The target is an NlpC/P60 domain-containing protein from Sinomicrobium.

Target sequence: MKNRYILVSLVLFFICSCGSKKSTVNMITDPYVNAELGKNPKVDQIKVIRDMDIVIEEKEKKPDLISPGDRAYFAKVLGVKPSEITNQKLYAYIKEWQGVPYLYGGETKRGIDCSALMRDLYRKVYDVELPRTASEIMLNDDHVERFRSLKYLKEGDLVFFRSSNEKIMTHVGIYLKNMKFLSATESQGVQITSLKDPYWRNTYKLSGRIRPGEISMR

Starting minibinder: SLMELLLSEEVRKNPKLAKKLFKEIVKEMKKNGQTESDFYRQAFEINPDGLFEFLDDYGDFFDKYWGQ

Predicted complex (target, then binder):
Amino acid sequence: MKNRYILVSLVLFFICSCGSKKSTVNMITDPYVNAELGKNPKVDQIKVIRDMDIVIEEKEKKPDLISPGDRAYFAKVLGVKPSEITNQKLYAYIKEWQGVPYLYGGETKRGIDCSALMRDLYRKVYDVELPRTASEIMLNDDHVERFRSLKYLKEGDLVFFRSSNEKIMTHVGIYLKNMKFLSATESQGVQITSLKDPYWRNTYKLSGRIRPGEISMR
Amino acid sequence: SLMELLLSEEVRKNPKLAKKLFKEIVKEMKKNGQTESDFYRQAFEINPDGLFEFLDDYGDFFDKYWGQ
């Protein structure tokens, strides 16, 4: 399978999602040509070049990792505005992994368990190495700031769960927005679910935030 | 031990005693160079049910206190 759809989406979004960039051109010189000539123009999308030249405006920008359609999808699932979906690495990761089945001890797209998913996500999105199990992550010295109250949750915080009578933490996920979190569940694989769901609400035990300095460490 | 007592149902039902005992445990642990992580590790090993029931009852107090 090729990712032609991704490329097409990125191109369309460069052009369409920034509509204020193009229709106001009255430039005398082509900003495209200026960019090619090694100029670093602060080209205003108010296009001061109209006539013969193509202004290669260009502020150079990297392609978004997720499309406007992906952004709208996640905003709908999370019950927030699309403008609140800002961590492109995180949501690109979630898009890639949603639906991957659960496998105890699993670490791959063929099957993954809850803590392995968090470990892989944190490494790829935040450049942080986590311990392998939910209990070890929760008990990690000086790397996790722990709190019980849900009101302190921010995107990226870890949420820990324990089934009754288990001696260990039995589940871990990453908090997103609006009381929703991502985890690898036994019933549905990698999915976004809610802390308002009675099962998750009743098994929720603790939250943990990676200390600010740890995100820049390996 | 004092940790076992803190995590008992009897202590949790008495807020003044629970908070006082928690403060004493934290004070003694800090005196011995132990951290918040050491508290969670010890409590979780001794009585994980008691730990999380304590946090259910006293979570706002706990979230604020140890950070000092």

Everything said here about structures and binding comes from computed predictions, not measurements.

The first mutant put phenylalanine in place of the binder's Leu51, a helix residue with no lasting target contact. The way I see it, this was a predicted gain for binding. Phe51 made no lasting contact either, but the binder shifted, bringing its Ser37 against the target's Glu145 and Arg146, so the benefit may have been indirect. This mutant became the template, the design to build on.

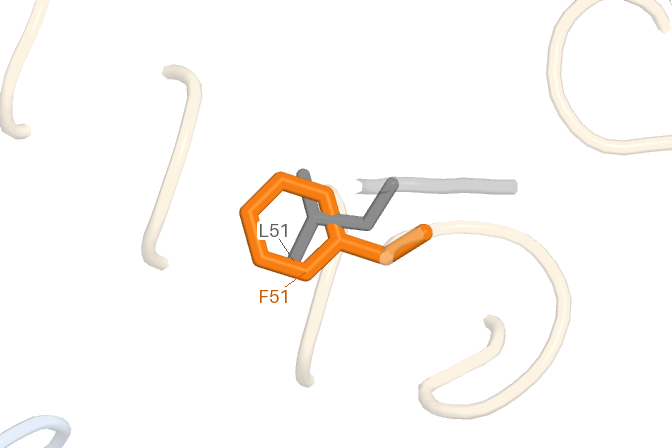
Phenylalanine in place of Leu51, with the old side chain gray, the new one orange, and no target residue (blue in other close-ups) near enough to draw. These views use one predicted model apiece and draw its polar contacts as dashes; the text goes by what most predictions agree on, which may be fewer bonds.

Next came asparagine in place of Asp49, which grazed the target's Lys167, and isoleucine in place of Phe52, which rested on its Arg162, Met169 and Lys205. On a quick pass, the pair seemed to hurt predicted binding badly. Asn49 still grazed Lys167, while Ile52 traded Lys205 for the target's Met138. Losing either the charge or the ring could have been responsible.

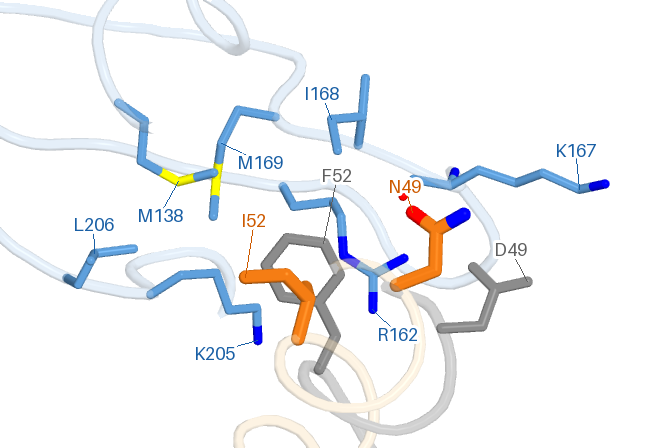
Asparagine in place of Asp49 and isoleucine in place of Phe52, near target Met138, Arg162, Lys167, Met169 and Lys205.

Glutamine was then tried in place of Phe44, which lay against the target's Met138 and Leu139. Swapping it in left a far weaker predicted binder. No reliable bound arrangement emerged, perhaps because a polar amide suited that greasy patch poorly.

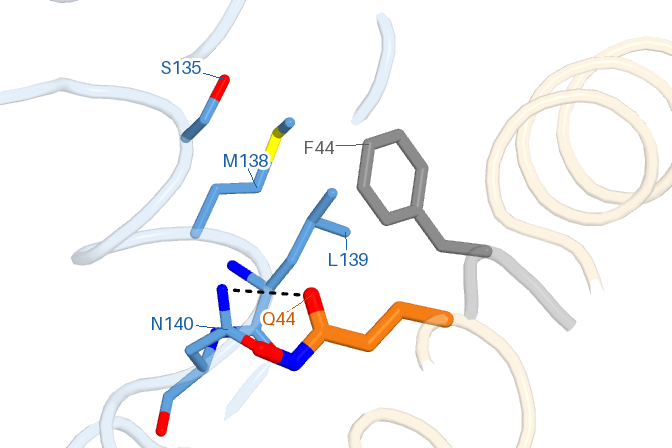
Glutamine in place of Phe44, near target Ser135, Met138, Leu139 and Asn140.

Isoleucine went in place of Tyr40, which touched the target's Arg146, Phe147 and Leu206. Applied to the template, this swap yielded a tighter predicted binder and was kept. Ile40 held the same partners, while the binder's Glu36 reached the target's Phe147 and Arg148 backbone, and its Phe51 met Leu206. The smaller side chain probably let its neighbors settle closer.

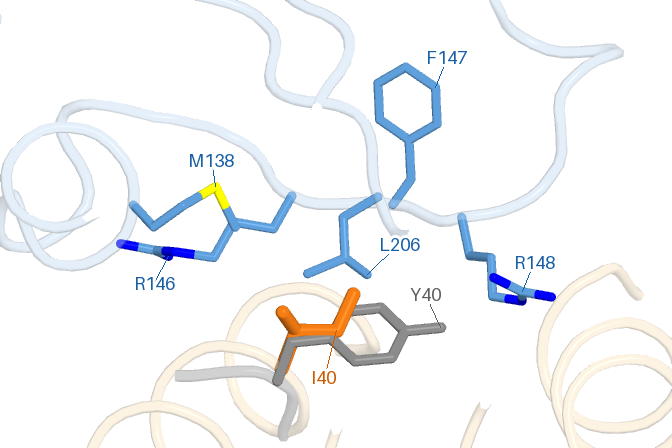
Isoleucine in place of Tyr40, near target Arg146, Phe147 and Leu206.

Another mutant combined aspartate in place of Ser37, which touched the target's Glu145 and hydrogen-bonded to its Arg146, with glutamine in place of Pro48, which had no regular partner. Owing to these swaps, the modelled complex weakened. Asp37 formed a salt bridge with Arg146 and Gln48 brushed the target's Leu139, but the binder's Arg41 left Arg146. Neither swap could be blamed separately.

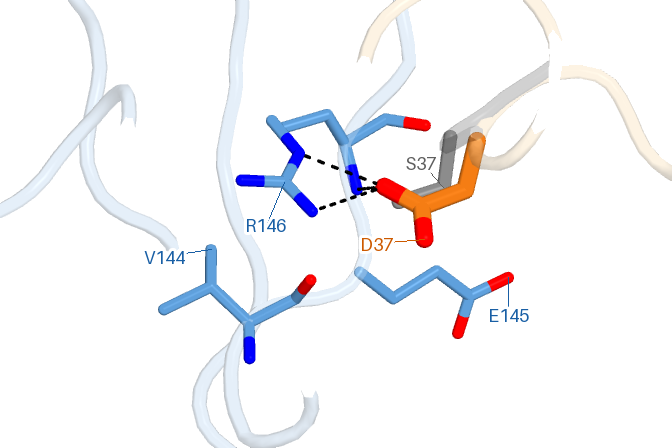
Aspartate in place of Ser37, near target Val144, Glu145 and Arg146.

Then came tyrosine in place of Phe62, which leaned on the target's Arg148. Following this swap, the binder was predicted to bind more weakly. Tyr62 had no persistent contact, and the binder moved, its Glu36 and Ser37 turning toward the target's Arg146 and Asp141, respectively. The added hydroxyl may have been awkward in the old arrangement.

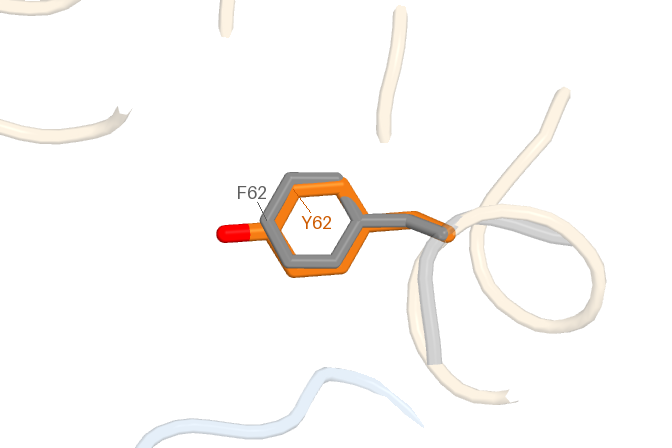
Tyrosine in place of Phe62, with the old binder overlaid on the new pose and no target residue near enough to draw.

Tyrosine in place of Phe62 returned alongside leucine in place of Phe44, whose ring now touched the target's Ser135, Met138, Leu139 and Met169. As I read it, the pair was a gain for predicted binding, and both entered the template. The binder repositioned, with Leu44 on the target's Ile168, Glu36 salt-bridged to its Arg146, and Ser37 hydrogen-bonded to its Asp141. Tyr62 again had no steady partner. Since tyrosine alone had hurt, leucine likely supplied the benefit, perhaps by staying hydrophobic while fitting the shifted interface better.

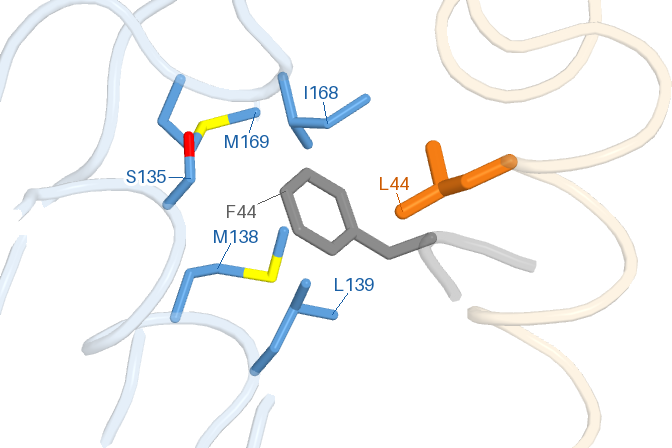
Leucine in place of Phe44, near target Met138, Leu139, Ile168 and Met169.

Aspartate in place of Ser37 was next tried alone, replacing the hydroxyl bonded to the target's Asp141. At a glance, it seemed to hurt predicted binding. The binder shifted, and Asp37 formed a salt bridge with the target's Arg146 while Glu36 lost its own. Repulsion from Asp141 plausibly drove a move that merely exchanged one charge pair for another.

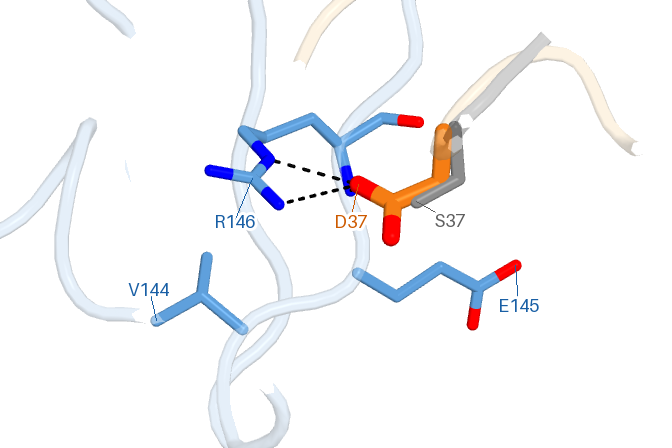
Aspartate in place of Ser37, near target Glu145 and Arg146, with the old binder overlaid on the new pose.

Lysine went in place of Arg41, which formed a salt bridge with the target's Asp141 and a hydrogen bond to its Leu139 backbone. Swapping it in left an about equally good predicted binder, and the template kept arginine. Lys41 only skimmed Leu139, suggesting that those polar links added little net benefit.

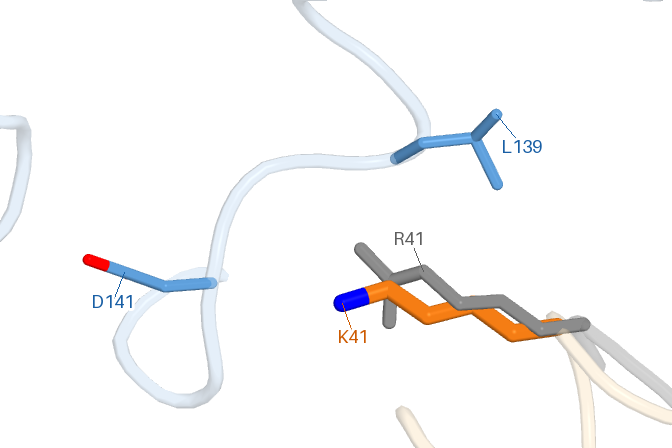
Lysine in place of Arg41, near target Leu139 and Asp141.

The next mutant carried asparagine in place of Leu44, which touched the target's Ile168, and histidine in place of Leu55, which sat against its Arg148 and Leu206. Applied together, the swaps yielded a far looser predicted binder. It had no dependable placement on the target. Making both hydrophobic contacts more polar was the likely cause, though their shares were unclear.

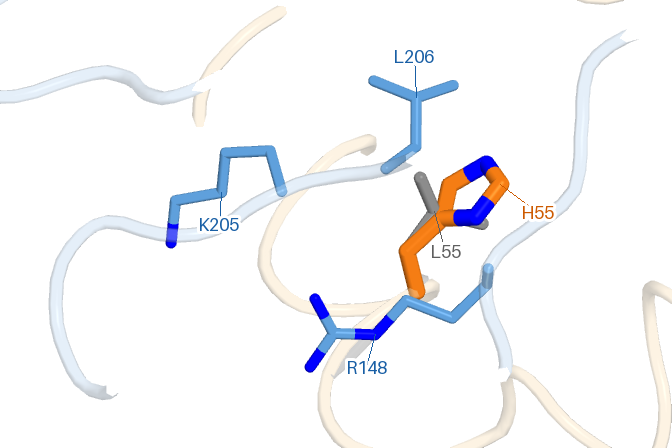
Histidine in place of Leu55, near target Arg148, Lys205 and Leu206, with the mutant overlaid on the earlier pose.

Leucine was tried in place of Phe52, then nestled among the target's Arg162, Ile168, Met169 and Lys205. Owing to this swap, the computed complex weakened sharply. Leu52 kept Arg162 and Lys205 but lost Ile168 and Met169. The site apparently needed the ring's breadth, which would also fit the earlier isoleucine mutant.

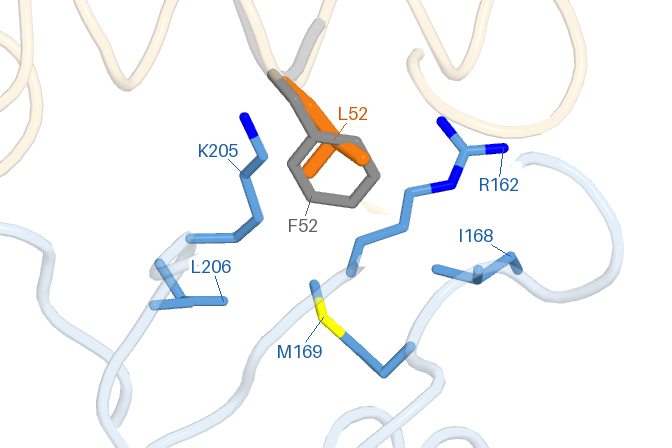
Leucine in place of Phe52, near target Arg162, Ile168, Met169 and Lys205.

In the binder's terminal loop, tyrosine went in place of Gln68, which touched the target's Phe147 and Tyr152. Following the swap, predicted binding was about as strong as before, and glutamine stayed. Tyr68 kept those partners, reached the target's Glu145 and hydrogen-bonded to its Arg209. Extra contacts at a presumably mobile chain end may have been worth little.

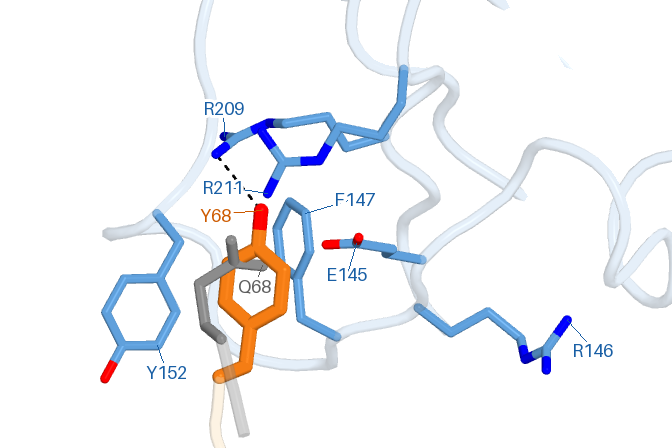
Tyrosine in place of Gln68, near target Glu145, Phe147, Tyr152 and Arg209.

Lysine in place of Asp57 reversed the charge of a helix residue with no sustained target contact. To my eye, this was a non-event for predicted binding, and it was not kept. Lys57 found no partner either, probably lying too far from the target to matter.

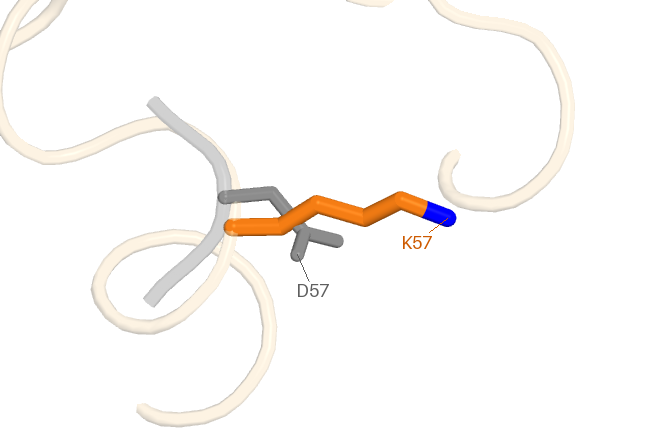
Lysine in place of Asp57, with no target residue near enough to draw.

Isoleucine in place of Met3, off the interface in the binder's first helix, was paired with aspartate in place of Ser37, still the partner of the target's Asp141. On a quick reading, the pair seemed to hurt predicted binding. Ile3 stayed off the interface, while the binder shifted and Asp37 again took over Glu36's salt bridge to the target's Arg146. The resemblance to the aspartate-only mutant pointed to Asp37.

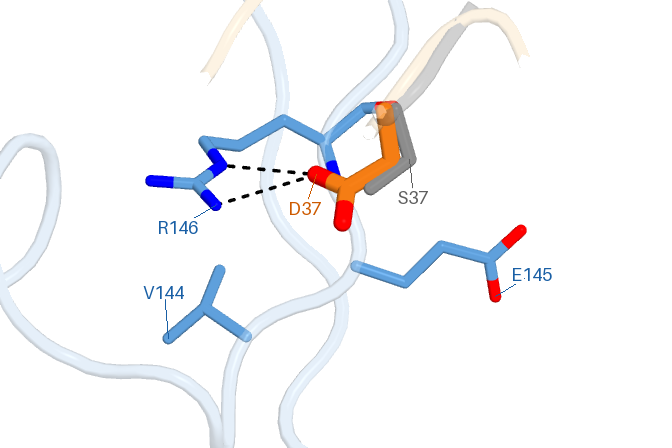
Aspartate in place of Ser37, beside target Val144, Glu145 and Arg146, with the old binder overlaid on the new pose.

Tyrosine went in place of Leu55, which rested on the target's Arg148 and Leu206. Swapping it in left a much weaker predicted binder. Tyr55 kept both partners, but the binder moved, pulling Ile40 off the target's Met138, and Leu44 and Phe52 off its Ile168. The bulkier ring may have pried those hydrophobic contacts apart.

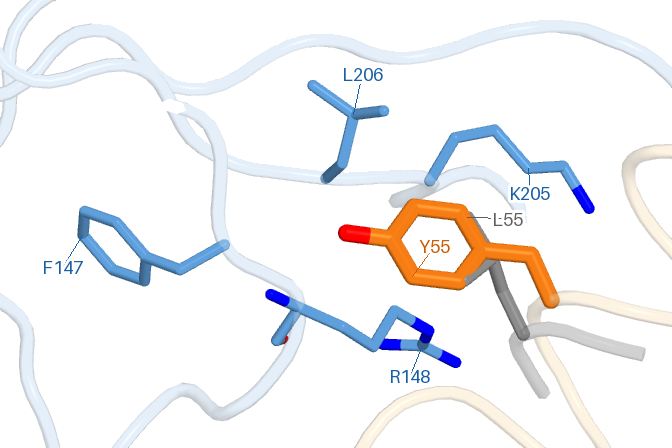
Tyrosine in place of Leu55, near target Phe147, Arg148, Lys205 and Leu206.

The best design overall carried isoleucine in place of Tyr40, leucine in place of Phe44, phenylalanine in place of Leu51 and tyrosine in place of Phe62. It was predicted to bind far better than the starting design, with a confidently modelled interface.

Final sequence: SLMELLLSEEVRKNPKLAKKLFKEIVKEMKKNGQTESDFIRQALEINPDGFFEFLDDYGDFYDKYWGQ

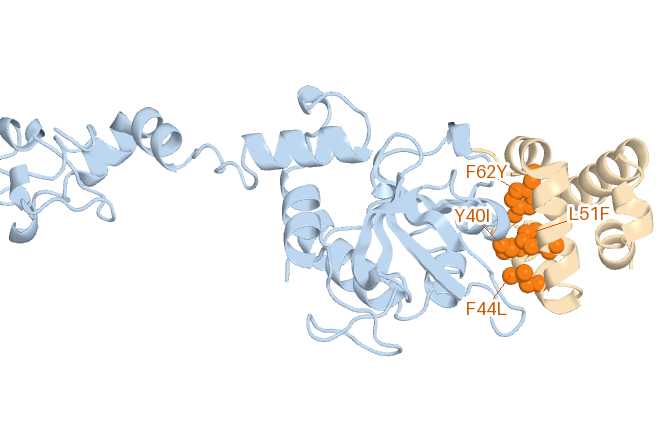
The whole final complex, with the target pale blue, the binder pale orange and side chains that differ from the start as orange spheres.

For this target, the predictions favored two binder helices presenting hydrophobic side chains of the proper size: isoleucine at 40 against the target's Met138 and Arg146, leucine at 44 against its Ile168, phenylalanine at 52 reaching its Ile168 and Met169, and leucine at 55 against its Arg148 and Leu206. They also favored phenylalanine at 51, apparently for an indirect effect, and a small, neutral serine at 37 beside the target's Asp141.

Around that core, the binder's acidic Glu36, Asp49 and Asp56 paired with the target's Arg146, Arg162 and Arg148/Lys205, respectively, while Asp60 and Asp63 hydrogen-bonded around its Ser149, though none was tested alone. The swaps at binder positions 41, 57 and 68 made little difference. The predictions argued against polar side chains at 44, smaller aliphatic ones at 52, a bulky ring at 55 and aspartate at 37, even when it brought a new salt bridge.